# Side-chain swaps in a minibinder against HxlR

The target was the putative HTH-type transcriptional activator HxlR from Clostridium.

Target sequence: MKKREIKYPIELVVSLLCDKWKFIILCKLRKGTKRFGELQNEIGNISAKVLTAQLKELERNGFIKREVYSEEVPIKVEYSLTELGQSLYPIMESMFDWGMKNKDKFTEEYNIIIDENLKFSK

Starting binder sequence: DEEDEEEELEELFDKAMDSAKKFLKKILKKFAKKNPGNPEAIKKFKKKLLDYYDYFHVILQEFLDSQ

Predicted complex (target, then binder):
């Protein structure tokens, strides 16, 4: 498959990260190692197909790691942030802060319901 | 057609995972009704059911990735 051309560095960031699911997944994984069902339940409105594809892409790009514990019965799989994934936090924190500061300017276009720290209540 | 079969399998994957989740929720509800006043037993059973849900996901993903 032909590699994508990137002419502007911001294009790289957009290509890798600008998807609502990726940021939500990375936010949940900052709170600790998660299993597939935990992630799906905590995010709430994501299908198994979409979550699987998002996790594969995040793993392929080196932002998360998928650890398999074959000795467990049943086999256990966990997802966690890599060092590269953790390095995104200052960027994500700045984006979160901007969103919180400016959310009231966009209420005509969006119904904005925000959990205080992207905390998944249940 | 290979593309049509792949799309059908991916749709079935989603339906299977959704069906499994719905089934396990029903099992958990029945367990909770039979064990009122024991929230720790319910929590422990829920965690076990989630372990099997996650395993079902592993099996289906491996199968689809091998196609």
């Amino acid at each position: 498959m032909k590699k994508r051309e990137i002419k502007y560095p911001i294009e790289l960031v957009v290509s890798l990260l600008c998807d609502k699911w990726k940021f939500i997944i990375l936010c949940k994984l900052r709170k600790g190692t998660k299993r597939f069902g935990e992630l799906q339940n905590e995010i709430g409105n994501i299908s198994a197909k979409v979550l699987t594809a998002q996790l594969k892409e995040l793993e392929r790009n080196g932002f998360i790691k998928r650890e398999v514990y074959s000795e467990e019965v049943p086999i256990k799989v966990e997802y966690s942030l890599t060092e590269l994934g953790q390095s995104l936090y200052p960027i994500m924190e700045s984006m979160f802060d901007w969103g919180m500061k400016n959310k009231d300017k966009f209420t005509e276009e969006y119904n904005i319901i925000i959990d205080e720290n992207l905390k998944f209540s249940k | 057609d290979e593309e049509d079969e792949e799309e059908e399998l991916e749709e079935l994957f989603d339906k299977a995972m959704d069906s499994a989740k719905k089934f396990l929720k029903k099992i958990l509800k029945k367990f909770a009704k039979k064990n009122p006043g024991n929230p720790e037993a319910i929590k422990k059973f829920k965690k076990k059911l989630l372990d099997y849900y996650d395993y079902f996901h592993v099996i289906l993903q491996e199968f689809l990735d091998s196609q």

All structures and binding changes described here are a model's predictions, not measurements.

## Both helices, from target Q40 to A48 and V77

The first mutant combined K21Q in binder helix 1 with Y53H in helix 2, and was predicted to be strongly deleterious relative to the starting design, which remained the reference. Binder K21 had hydrogen-bonded to target Q40 and N41, while Y53 had rested against target F36 and G37 and also bonded to Q40. The mutant could not be placed reliably on the target, so its contacts were unknown, and neither swap could be blamed alone.

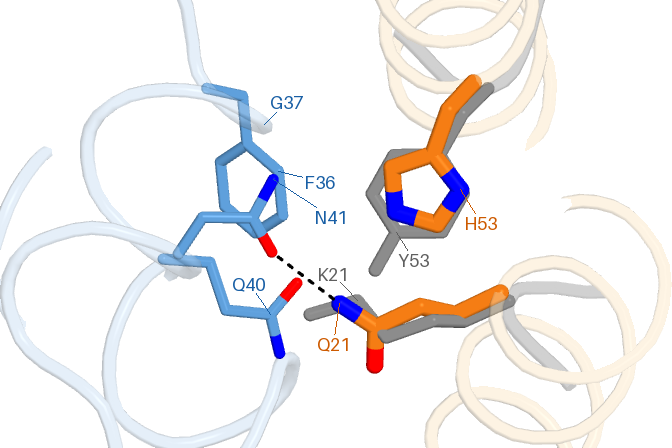
Binder swaps Y53H and K21Q, with old side chains in gray, new ones in orange, and target F36, G37, Q40 and N41 in blue. Each close-up shows one of several predicted models, with close polar atoms joined by dashes; the text follows the consensus of the predictions, so the two can differ.

M17L, in helix 1, was computed to be unfavorable and was dropped. Methionine and leucine both lay against target A48, so the contacts did not explain the loss. Possibly the flexible, unbranched methionine fitted this spot better.

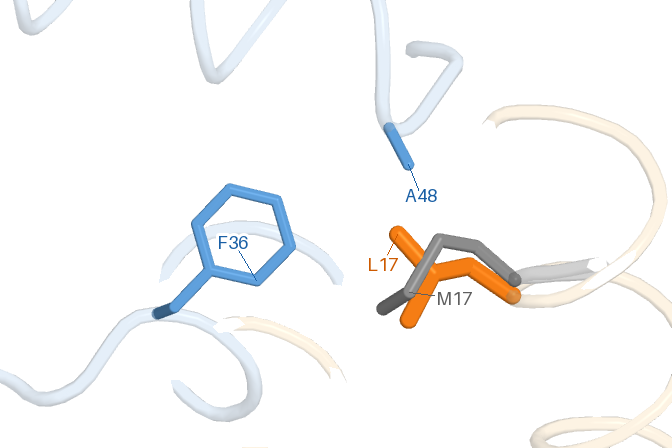
Binder swap M17L beside target F36 and A48.

Y52L with V58I, both in helix 2, was predicted to be neutral, and the reference stood. Leucine gave up the tyrosine's contact with target P74, while isoleucine kept the valine's contact with target V77 and added K76. Elsewhere, binder E10 lost its salt bridge to target K49, and binder Y55 came away from target I75. The gain and losses may have offset each other, or each may have mattered little.

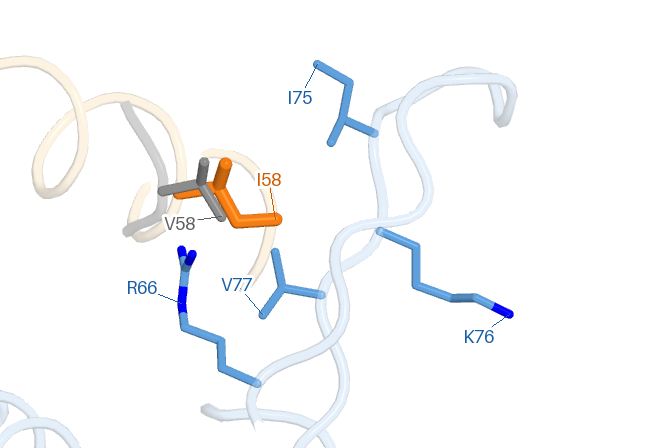
Binder swap V58I with target R66, I75, K76 and V77.

For F13N with D14E, in helix 1, the predicted effect was negative, and neither was kept. Binder F13 had covered target A48 and K49, while D14 had hydrogen-bonded to their backbone and to S47. No dependable binding arrangement emerged for the mutant. Asparagine removed a hydrophobic surface, and the longer glutamate may have overshot the backbone groups; either could have been responsible.

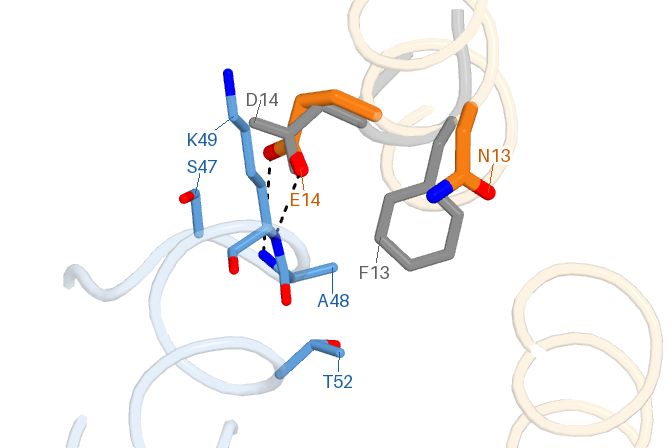
Binder swaps D14E and F13N with target S47, A48, K49 and T52.

## Helix 2 along the target's strands, and helix 1 alongside

Y55I with H57I, in helix 2, was expected to hurt badly and was set aside. Binder Y55 had leaned on the target loop residues P74 and I75, and H57 had both touched target F36 and hydrogen-bonded to T52. Isoleucine offers neither a flat ring nor a polar group, which suggested a cause, although the mutant's placement was too uncertain to show what had been lost.

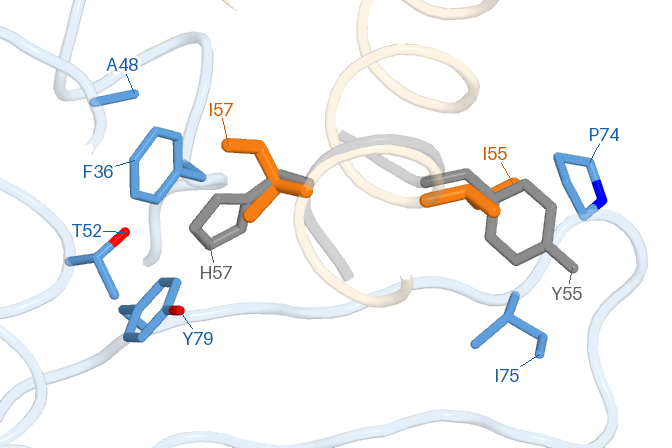
Binder swaps H57I and Y55I with target residues including F36, T52, P74 and I75.

V58Y, in helix 2, was predicted to be beneficial, and this mutant became the reference. Valine had reached only target V77, whereas tyrosine spread across V68, I75 and V77. A salt bridge also appeared between binder E62 and target R66. The large ring probably covered a hydrophobic patch on the target's strands and adjoining loop that valine and isoleucine were too short to span.

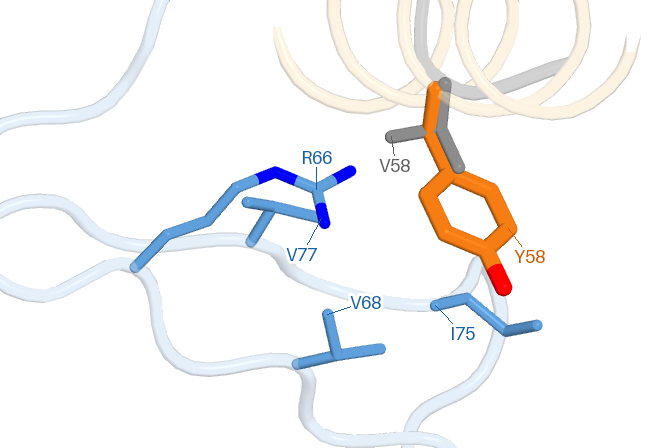
Binder swap V58Y with target R66, V68, I75 and V77.

K21R in helix 1 with Q61T in helix 2 was predicted to be harmless, but was not adopted. Arginine kept the hydrogen bond to target N41 and lay against Q40 instead of bonding to it. Binder Q61 had pressed on target T52, while the shorter threonine only grazed T52 and R66. That glutamine contact therefore seemed dispensable, unless arginine was compensating.

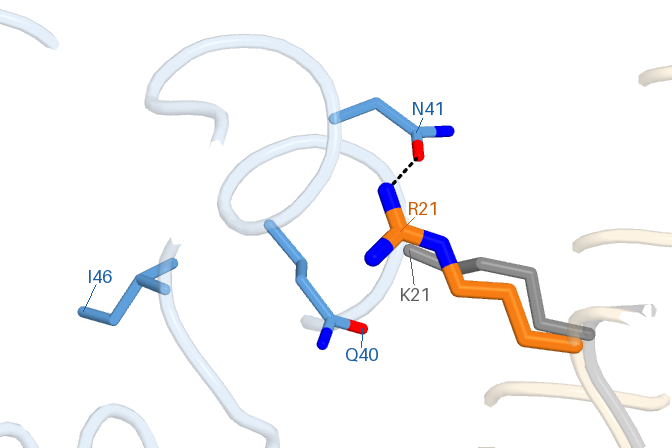
Binder swap K21R near target Q40, N41 and I46.

M17F in helix 1 with Q61I in helix 2 was computed to be unfavorable, leaving the reference unchanged. Phenylalanine added target F36 to the existing A48 contact, and isoleucine added target K56 to T52, while binder E10 stopped lying against target K49. Touching more residues was evidently not enough. A preference for methionine at position 17 would fit both this result and M17L, but Q61I could also have contributed.

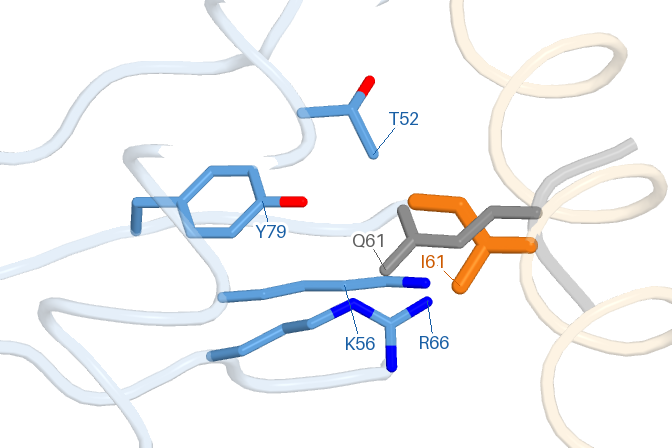
Binder swap Q61I with target T52, K56, R66 and Y79.

L50I with H57E, both in helix 2, was predicted to be very harmful and was discarded. Binder L50 had only brushed target N41, and isoleucine made no lasting contact. Glutamate at 57 retained both the target F36 contact and the T52 hydrogen bond, though binder K21 lost its bond to N41. These small differences did not account for so large a drop. One possibility was the cost of placing a negative charge against the nonpolar F36 ring.

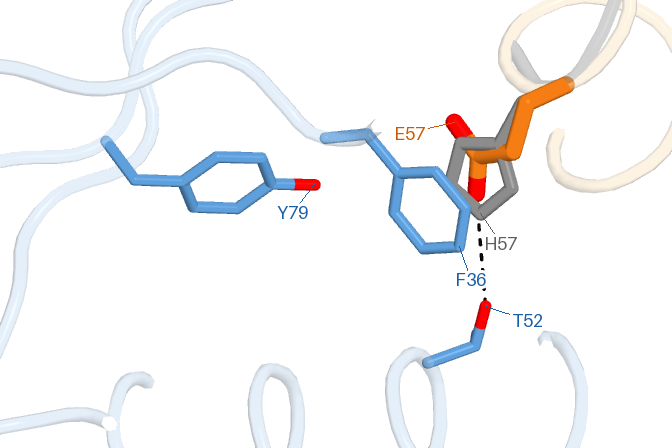
Binder swap H57E with target F36, T52 and Y79.

## Helix 1 near target K49 and Q40

E5K with E10L, in helix 1, was expected to help, and both swaps joined V58Y in the reference. Binder position 5 made no persistent target contact with either side chain. At position 10, leucine still lay against target K49 but gave up the glutamate's salt bridge. Lysine has a long hydrocarbon stem, and covering it may have been worth more than an exposed ion pair. The two swaps also made the binder less negative, and their effects were not separated.

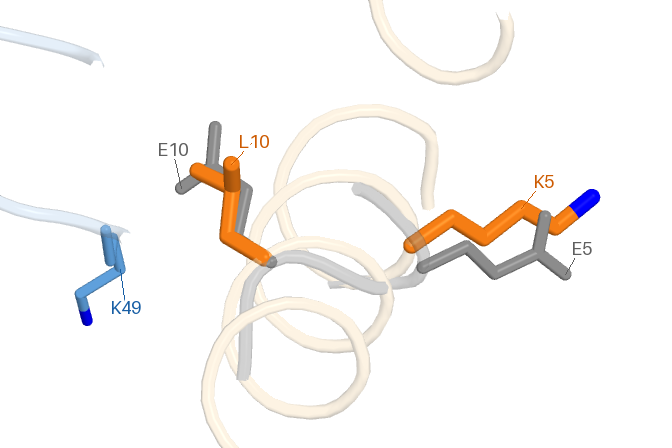
Binder swaps E10L and E5K with target K49.

K21R on its own was predicted to be neutral and was not retained. In this reference, binder K21 hydrogen-bonded only to target Q40; arginine rested on Q40 and bonded to N41. Exchanging one long, positive side chain for another apparently traded contacts of similar value.

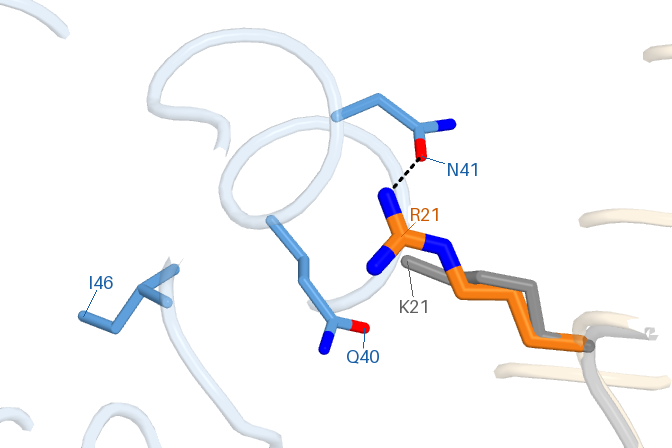
Binder swap K21R beside target Q40, N41 and I46.

## The target's strands, the R35 and P74 loops, and the A48 helix

For F45Y with Y58V, in helix 2, the predicted effect was negative, so the reference kept F45 and Y58. Binder position 45 had no stable target contact in either form. Returning to valine at 58 gave up target V68 and I75 and left only V77. This mirrored the earlier V58Y result and made the lost ring the likely cause, although F45Y was not tested alone.

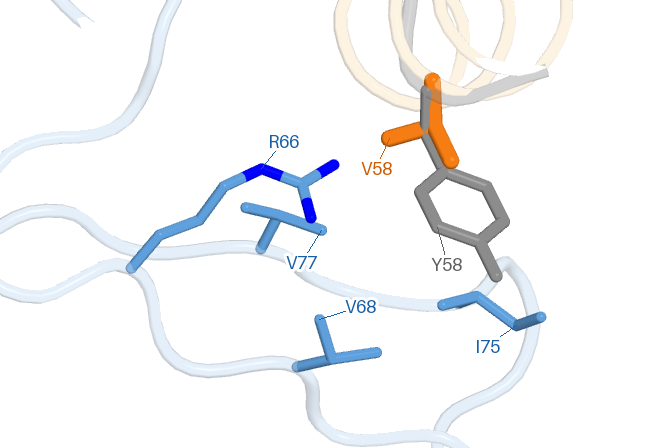
Binder swap Y58V with target R66, V68, I75 and V77.

F13D in helix 1 with D54Y in helix 2 was computed to be highly unfavorable and was rejected. Binder F13 had contacted target A48, K49 and T52. D54 had sat against target R35, forming a salt bridge with it and a hydrogen bond to the G37 backbone. The mutant yielded no trustworthy complex. Putting a charge in a hydrophobic position and replacing a compact, well-paired acid with a bulky ring were both plausible causes.

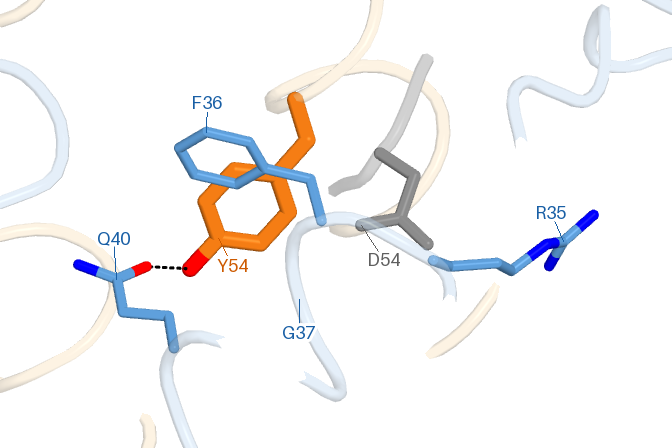
Binder swap D54Y with target R35, F36, G37 and Q40.

L10F with K21R, in helix 1, was expected neither to help nor to hurt, and the reference stayed. Phenylalanine kept the target K49 contact and reached A53, while arginine again lay on target Q40 and bonded to N41. Binder D51 lost contact with target P74, as did binder Q61 with target T52. Since K21R alone had been neutral, the larger hydrophobic residue at 10 seemed to offer no net advantage over leucine.

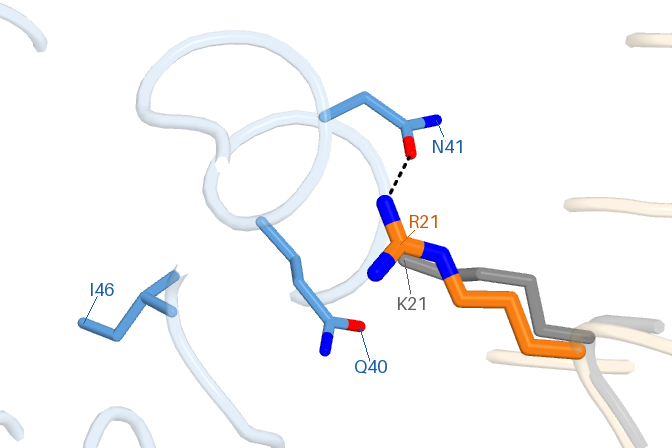
Binder swap K21R with target Q40, N41 and I46.

Y55F, in helix 2, was predicted to be harmless, though it was not carried forward. Both rings lay against target P74 and I75. The swap removed only the hydroxyl group, which suggested that the ring supplied whatever this position contributed at the nonpolar loop.

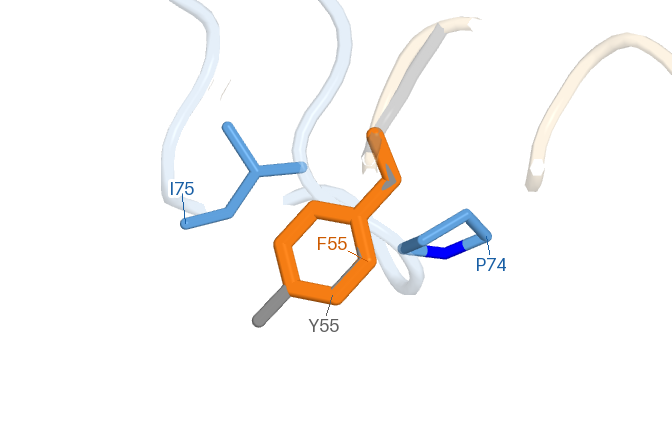
Binder swap Y55F beside target P74 and I75.

H57F with Y58A, in helix 2, was predicted to be severely deleterious and was dropped. Phenylalanine still met target F36 but could not hydrogen-bond to T52, and alanine scarcely reached target V77, leaving V68 and I75 behind. Binder F13, K21 and D51 also lost their respective contacts with target T52, Q40 and P74. Shrinking position 58 probably explained part of the drop, given the valine results, and the missing histidine bond may have added to it.

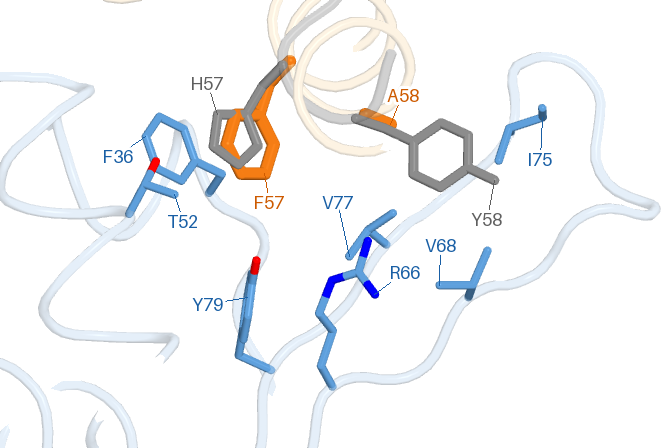
Binder swaps H57F and Y58A with target residues including F36, T52, V68, I75 and V77.

D51G, in helix 2, was computed to be neutral, and the reference kept its aspartate. Binder D51 had formed a salt bridge with target R35 and touched P74, whereas glycine made only glancing contact with either. Binder D54 no longer nestled against R35 but retained its salt bridge. One acidic partner may have been enough for this arginine.

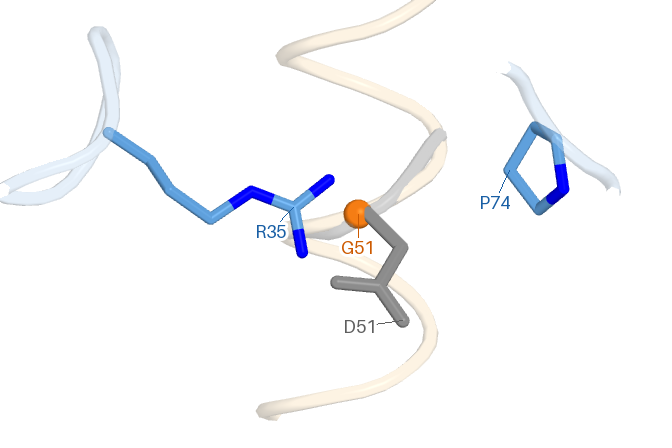
Binder swap D51G near target R35 and P74.

F13L with K21L, in helix 1, was predicted to be helpful, and both swaps entered the reference. L13 touched only target A48, where phenylalanine had also reached K49 and T52, and L21 lost the bond to target Q40 without gaining a steady partner. Elsewhere, binder E6 gained a salt bridge to target K56, L10 reached target T52, and E11 settled against target K49. Binder Y53 came away from target F36, and Q61 from target T52. A smaller hydrophobic residue at 13 may have let the start of helix 1 sit closer, but neither swap was tested alone.

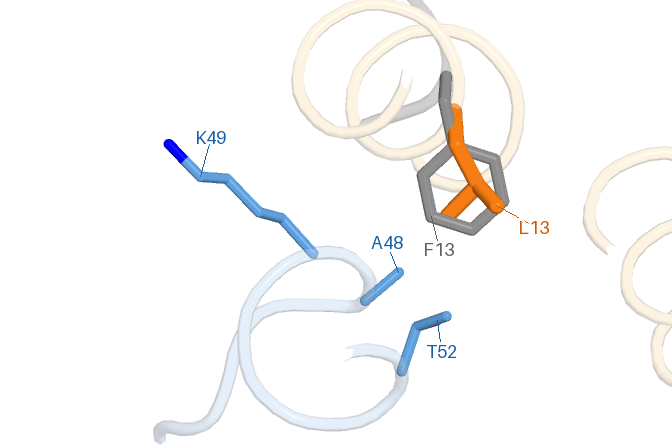
Binder swap F13L with target A48, K49 and T52.

## The whole interface

That mutant was the best design overall. It carried E5K, E10L, F13L, K21L and V58Y, which together were computed to be strongly favorable relative to the start, and its interface was modelled with confidence.

Final binder sequence: DEEDKEEELLELLDKAMDSALKFLKKILKKFAKKNPGNPEAIKKFKKKLLDYYDYFHYILQEFLDSQ

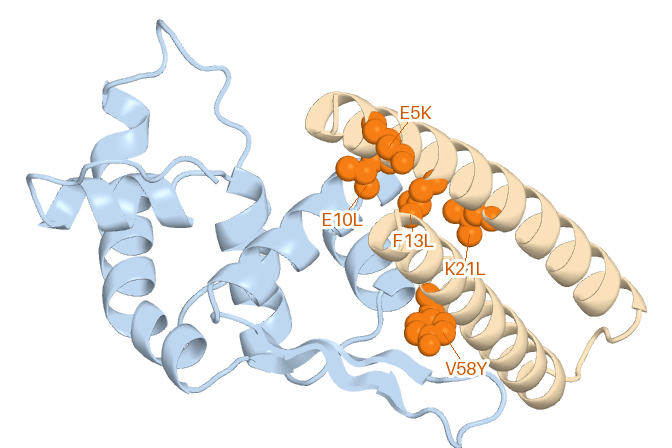
The final complex, with the target in pale blue, the binder in pale orange, and side chains that differ from the start as orange spheres.

On binder helix 2, the predictions favored a large aromatic side chain at 58, where tyrosine spanned target V68, I75 and V77; this was the only gain traced to a single swap. They also favored keeping H57 against target F36 and T52, D54 against target R35 and the G37 backbone, and Y53 against target G37 and Q40. Every mutant that altered one of those three fared far worse, though each carried a second swap. Either tyrosine or phenylalanine served at 55, while binder positions 51, 52 and 61 each tolerated a replacement.

On helix 1, the predictions favored hydrophobic residues facing target A48, K49 and T52: leucine or phenylalanine at 10, leucine at 13 and methionine at 17. Among them sat D14, a short acid bonded to the target backbone, which was changed only alongside F13N. Binder position 21 did not need a polar contact. Around this core, binder acids paired with target K49, K56 and R66, although individual salt bridges were sometimes expendable.

The changes to avoid, on these predictions, were a small residue at 58 and leucine at 17. With less certainty, the same applied to a polar or charged residue at 13, a bulky ring at 17 or 54, and any replacement at 57 that gave up histidine's combination of a ring and a hydrogen bond.